Nanobody substitutions at a helical site on toxin RelE

An isoleucine on a helix near the C terminus of the bacterial toxin RelE sits at the center of the site studied here, a nonpolar patch bordered by lysines and a glutamate. A helix nearer the N terminus adds two arginines and another lysine. All structures and binding effects described here are model predictions, not experimental findings.

Target sequence: MRHCRMIKFMKTKPITVVETSVFTRRADKILGEEGRKAVIDFLANNPLAGDEIPETGGVRKVRISARGKGKSGGARVIYYYLDDDMPLFALLIYGKDEQDDMTAEQKKIVSKLAASIKGSHRRRKVK

Starting nanobody: DVQLQASGGGSVQAGGSLRLSCVASQNILDFYFMGWYRQVPGSQRERVALIFLDVTDYAGSVEGRFTISRDNAKNSIYLQMNNLKPEDSAVYYCRATDGRSYWGQGTQVTVSS

Residues are numbered sequentially along each chain, without an antibody numbering scheme. The central isoleucine is target I109. Initially, binder CDR1 lies against target R25 and R26 and reaches across to I109, while CDR2 covers target I109, K112 and L113. Each round alters the best design so far, called the reference, and substitutions always refer to the binder.

Round 1. Assuming the binder acquires D98T in CDR3, the complex is predicted to be more stable. The aspartate's backbone hydrogen-bonds to target R26, whereas threonine rests against R26 and hydrogen-bonds to target E98. Binder R100 also gains a hydrogen bond to the backbone of target D97, although binder L53 leaves target V22. A neutral hydroxyl probably suits this acidic stretch better than another carboxylate. D98T enters the reference.

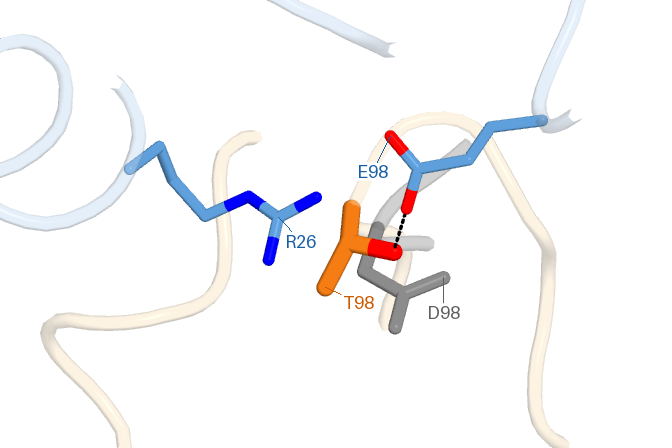
D98T beside target R26 and E98, with the old side chain gray, the new one orange and target residues blue. The close-ups each come from a single predicted structure, whose polar contacts are dashed; the description keeps to bonds found in a majority of the models.

Round 2. Carrying L50F in CDR2, the design is expected to bind more weakly than the reference. Leucine touches target E105 and I109, but phenylalanine keeps only E105, and binder F52 loses target V110. The larger, rigid ring seems to disturb the fit along this helix. Leucine stays.

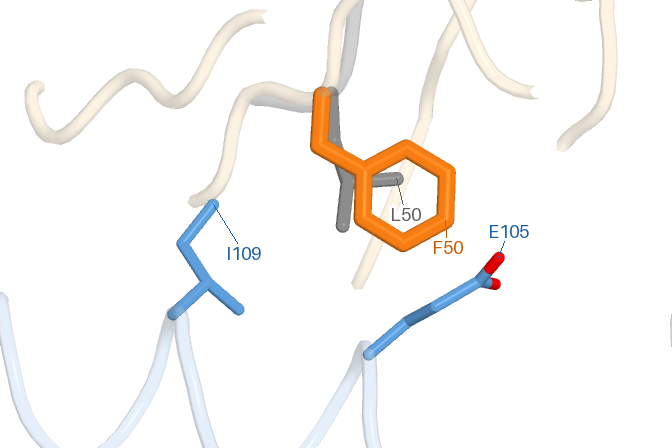
L50F with target E105 and I109.

Round 3. For D54S in CDR2, computed binding is essentially unaltered. Neither side chain makes a lasting contact with the target, which may explain why the charge is dispensable. Binder L53 regains target V22 without evident benefit, and the reference is unchanged.

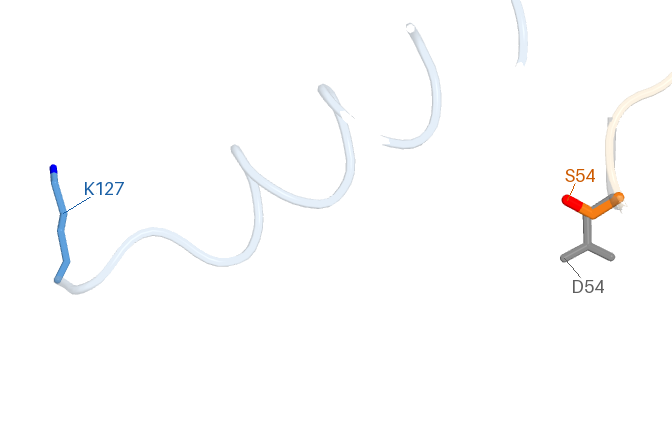
D54S with target K127.

Round 4. The prediction for V55Y in CDR2 places it far below the reference. Valine nestles among target I109, K112 and L113, whereas the tyrosine variant cannot be positioned reliably on the target. A small branched side chain fits close to the helix, where there is probably no room for a phenol ring. Valine is retained.

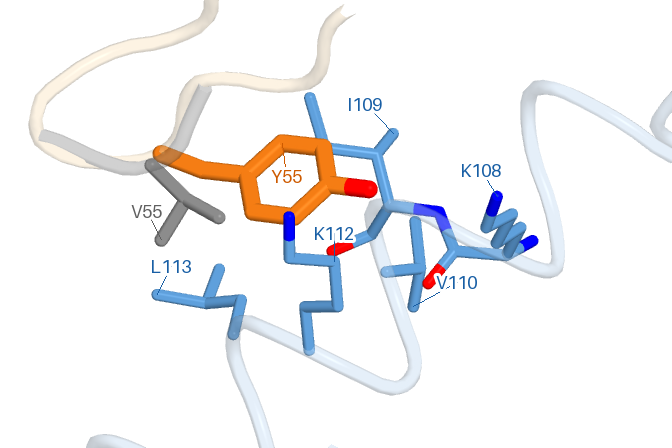
V55Y overlaid on the earlier design's pose, with target I109, K112 and L113.

Round 5. With F33N in CDR1, predicted binding moves sharply downward. Phenylalanine covers target L92, Q106, I109 and V110, a largely nonpolar surface, and with asparagine no dependable binding arrangement emerges. A short amide likely covers this patch poorly and gives up water without finding good hydrogen-bond partners. The substitution is dropped.

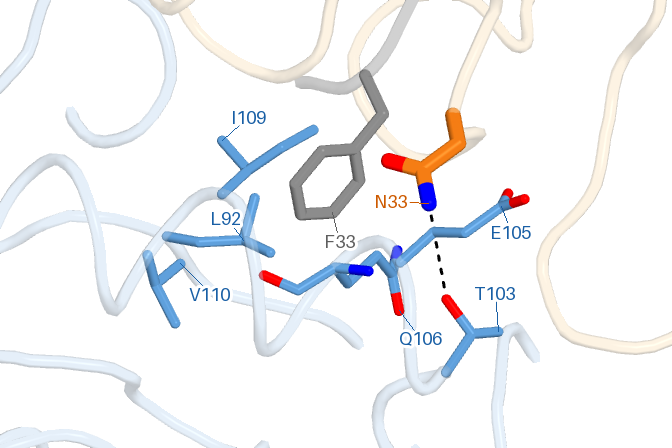
F33N with target L92, Q106, I109 and V110.

Round 6. If the same position takes F33K, the modelled complex becomes much less stable. The ring's contacts with target L92, Q106, I109 and V110 give way to an uncertain placement of the whole binder. Lysine has a hydrocarbon stem, but burying its charged tip here would presumably be costly. The reference keeps phenylalanine.

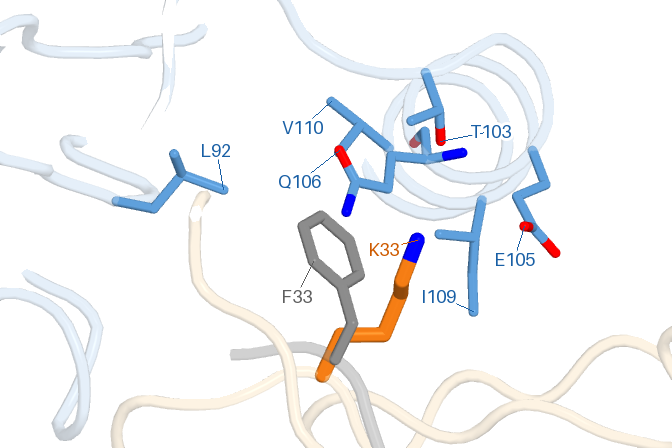
F33K overlaid on the earlier design's pose, with target L92, Q106, I109 and V110.

Round 7. Bearing D57Y in CDR2, the nanobody is predicted to be a far weaker binder. Aspartate lies against target K108 and forms salt bridges with both K108 and K112, while the variant has no well-defined position on the target. Tyrosine removes the charge and adds bulk, and either could contribute. Aspartate remains.

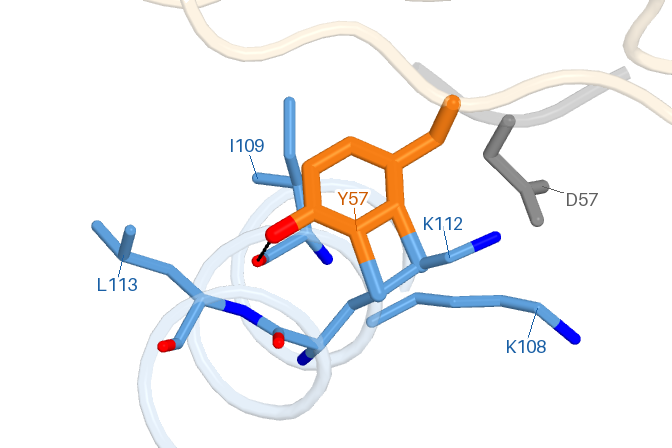
D57Y with target K108, I109, K112 and L113.

Round 8. For D30E and F33L in CDR1 together with F52I and V55I in CDR2, the computation gives much weaker binding. In the reference, binder D30 pairs with target R25, and the other three residues surround target I109. No trustworthy complex is obtained for the variant. Each substitution preserves chemical class, but changing so many shapes at once may spoil the fit. No single one can be blamed, and the set is discarded.

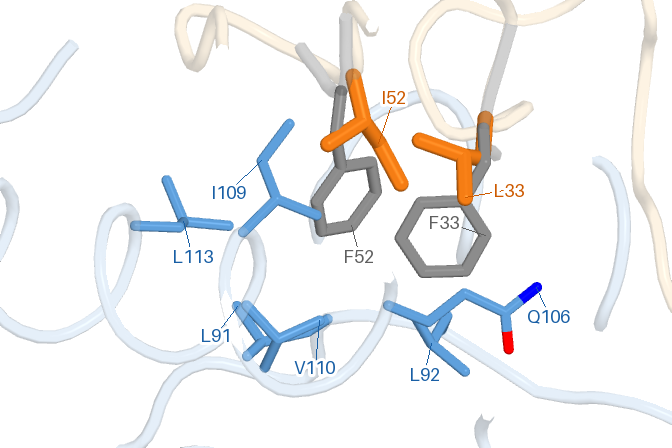
F52I and F33L overlaid on the earlier design's pose, with target L92, I109, V110 and L113.

Round 9. Modelling L29F in CDR1 with F52L, L53E and D54S in CDR2 places the design above the reference. Binder F29 keeps the leucine's contact with target R25 and adds a backbone hydrogen bond to it, while binder N27 loses R25. Binder L52 holds target I109, V110 and L113 but gives up L92. Binder position 53 shifts from target T20 to L113, and position 54 still has no stable partner. D54S was neutral alone, so the gain probably comes from the others, in unknown shares. All four are carried forward.

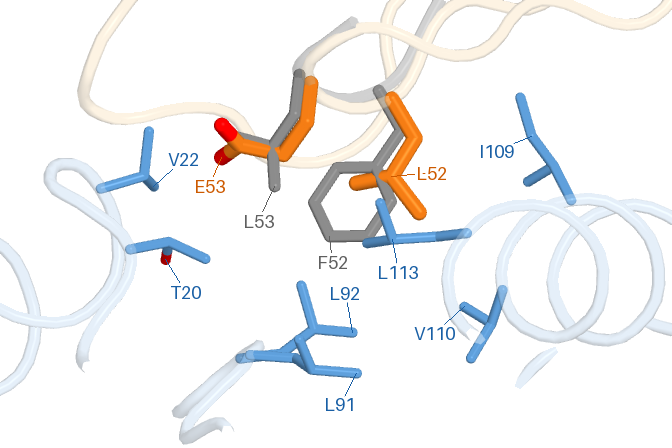
F52L and L53E with target T20, V22, L92, I109, V110 and L113.

Round 10. G99S in CDR3 leaves predicted binding about level. Glycine only grazes target Y94, E98 and Q99, and serine settles against E98. There is evidently room for a small side chain, but the added contact seems to be worth little. Glycine is kept.

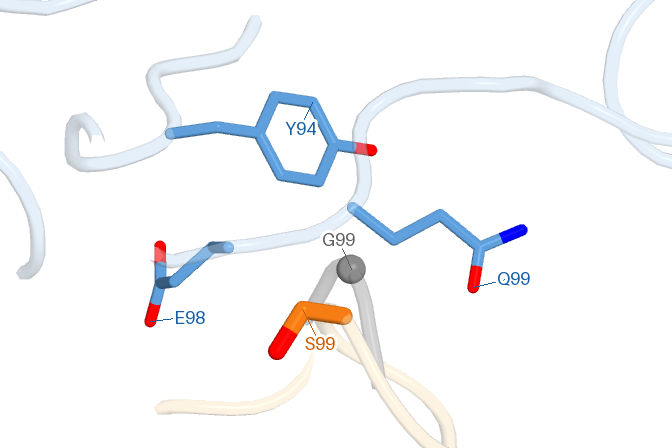
G99S with target Y94, E98 and Q99.

Round 11. Should the binder acquire F29I in CDR1, the complex is expected to be about as stable as before. Isoleucine still leans on target R25, although the backbone hydrogen bond disappears. This suggests that neither that bond nor an aromatic ring is essential beside the arginine. F29 stays in the reference.

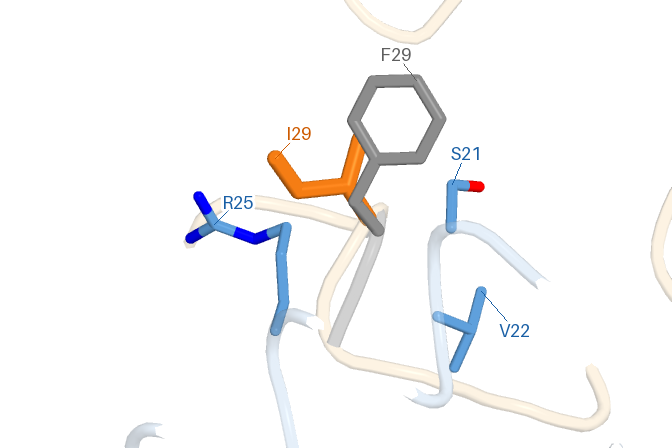
F29I with target S21, V22 and R25.

Round 12. With F33S in CDR1, the design is predicted to bind far more weakly. Serine holds none of the ring's contacts with target L92, Q106, I109 and V110. Neighboring binder Y32 loses target V22, R26 and its hydrogen bond to the I93 backbone. Binder N27 gains target R25, and binder F29 and E53 reach target S21, but these contacts apparently cannot make up for uncovering the nonpolar patch. Serine is not adopted.

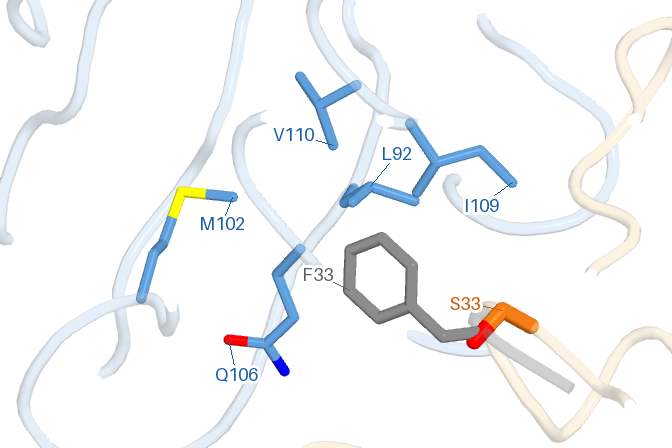
F33S with target L92, Q106, I109 and V110.

Round 13. F33L, now made on its own, yields tighter computed binding. Of the ring's four partners, leucine keeps only target I109. Binder N27 and D30 gain packing against target R25, and binder F29 reaches target S21. Binder Y32 loses the same contacts as in round 12, and now touches target L92 and hydrogen-bonds to Q99 and Q106. Since serine causes some of the same shifts, the likely difference is that leucine preserves nonpolar cover on I109 while CDR1 resettles. F33L joins the reference, despite belonging to the discarded set of round 8, which had a different background.

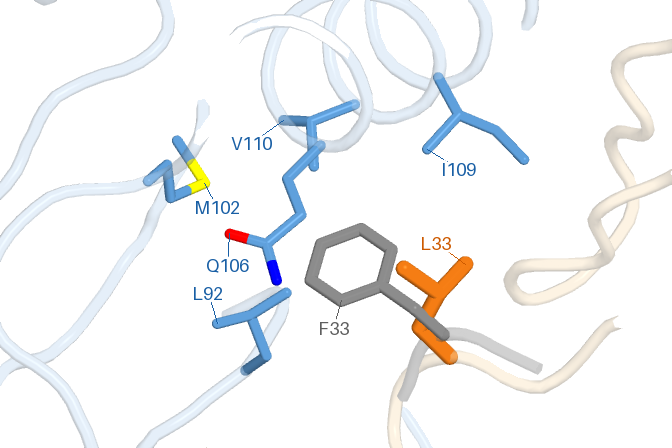
F33L with target L92, Q106, I109 and V110.

Round 14. E53T in CDR2 falls far below the reference in the prediction. Glutamate lies against target T20 and L113 without a salt bridge, and the threonine variant finds no reliable placement. Leucine served here earlier, so charge alone is an unlikely explanation. Threonine may be too short, or branch too near the backbone. Glutamate is retained.

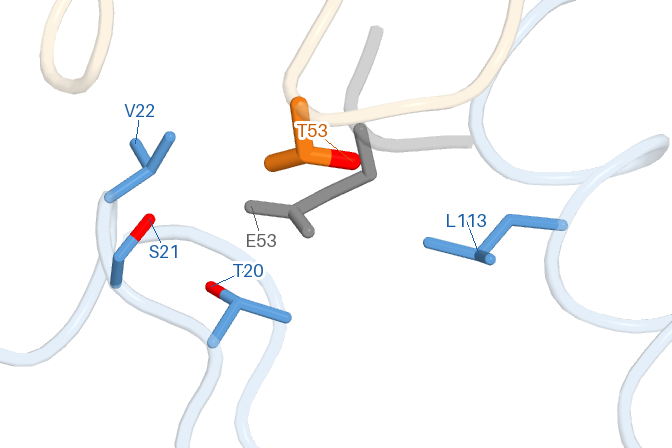
E53T with target T20, S21, V22 and L113.

Round 15. For F31Y in CDR1, the direction of predicted binding is downward. Phenylalanine only brushes target V22, whereas tyrosine lies against target R25. Binder D30 loses its salt bridge to R25, binder N27 loses the same arginine, and binder F29 leaves target S21. Binder L52 and D57 gain packing on target L92 and K112, respectively. The tyrosine appears to win its contact at the expense of a more useful network, and it is not kept.

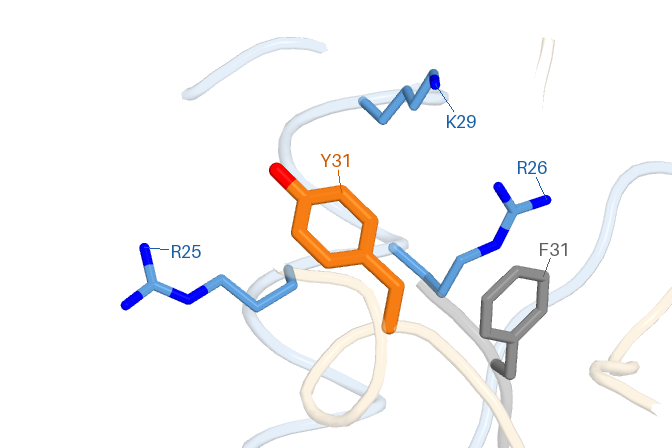
F31Y with target R25, R26 and K29.

Round 16. Given S54K in CDR2, the modelled complex is about as stable as the reference. Serine skims target L113 and S116, and lysine finds no consistent partner. Binder R100 loses a backbone hydrogen bond to target E98 at no apparent cost. Tolerance of acidic, neutral and basic residues suggests that position 54 faces solvent. Serine stays.

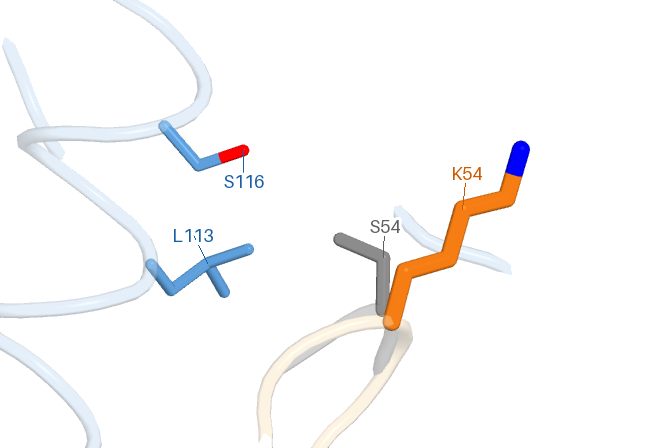
S54K with target L113 and S116.

Round 17. Carrying T56S in CDR2, the design is expected to bind much like the reference. Both residues hydrogen-bond to target K112 through their own backbone, which probably explains why the methyl group can go. The reference is unchanged.

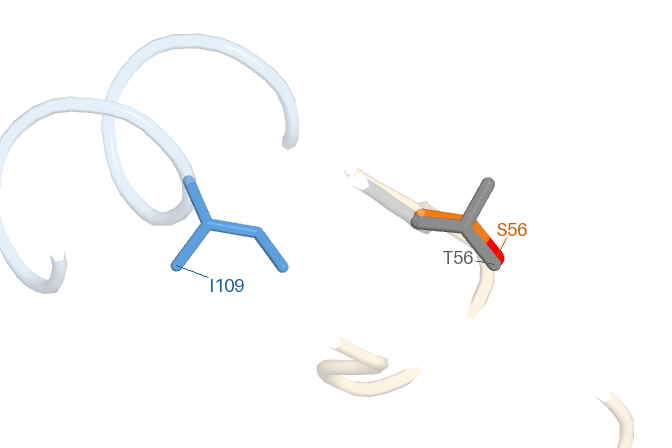
T56S with target I109.

Round 18. Combining N27L and Y32F in CDR1 with L50F and D57Y in CDR2 gives much weaker computed binding. The variant has no dependable position on the target. In the reference, binder N27 touches target R25, and binder L50 lightly meets target E105 and I109. Y32F removes the hydroxyl available to target Q99 and Q106, and D57Y removes the charge paired with target K108 and K112. L50F and D57Y were each unfavorable alone and may account for the result, so the other two cannot be judged. None is retained.

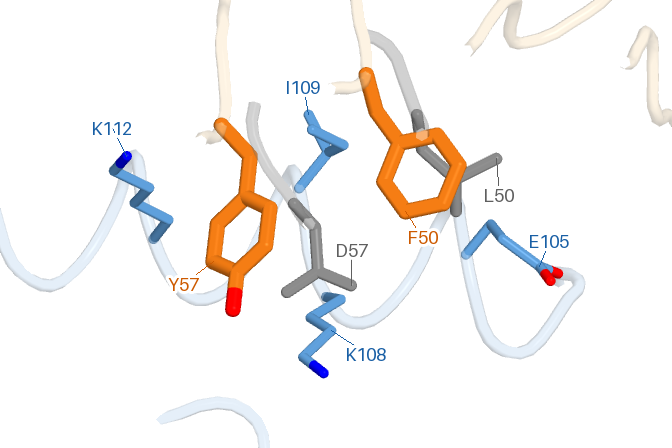
D57Y and L50F with target E105, K108, I109 and K112.

Round 19. Modelling ranks E53Y in CDR2 far below the reference. Glutamate spans target T20 and L113, while tyrosine leaves the binder's placement unresolved. Alongside the leucine and threonine results, this suggests a space suited to a flexible side chain of medium length. Glutamate remains.

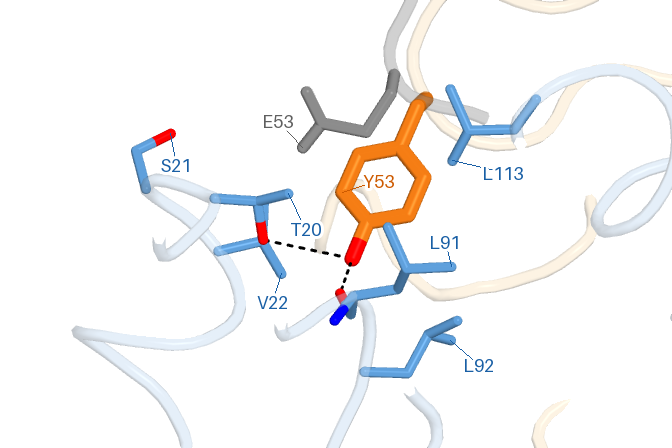
E53Y with target T20, V22, L92 and L113.

The best design overall is the reference from round 13, carrying L29F, F33L, F52L, L53E, D54S and D98T. It is predicted to bind far better than the starting nanobody, with a confidently modelled interface.

Final sequence: DVQLQASGGGSVQAGGSLRLSCVASQNIFDFYLMGWYRQVPGSQRERVALILESVTDYAGSVEGRFTISRDNAKNSIYLQMNNLKPEDSAVYYCRATTGRSYWGQGTQVTVSS

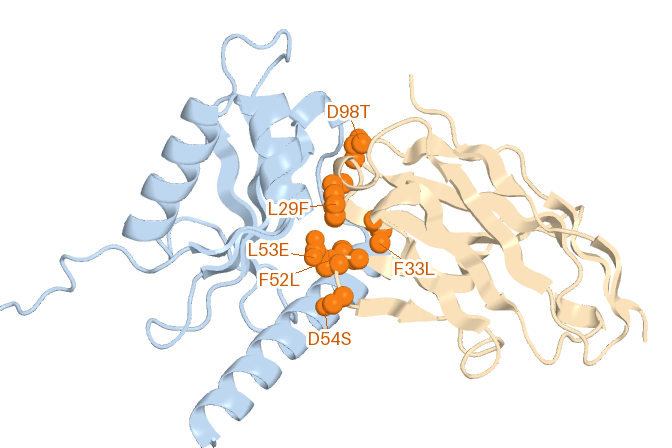
The final complex, with the target pale blue, the binder pale orange and side chains that differ from the start as orange spheres.

Against RelE, the predictions favor compact nonpolar side chains around target I109 and L113: leucine at binder positions 33 and 52, and valine at 55. Polar or charged residues at 33 are best avoided, as are aromatic replacements at 50, 53, 55 and 57. Position 53 favors glutamate or leucine over threonine.

Around this core, the models favor complementary polar groups. Binder D57 pairs with target K108 and K112, and binder D30 with target R25 and K29, in a region that tyrosine at 31 disturbs. Position 29 accepts phenylalanine or isoleucine, and neutral threonine is preferred to aspartate at 98. Binder Y32 hydrogen-bonds to target Q99 and Q106, binder Y37 and R95 engage target E105, and binder R100 pairs with target D97, although none of these four is tested alone. Binder positions 54, 56 and 99 tolerate the substitutions tried but show no predicted gain from them.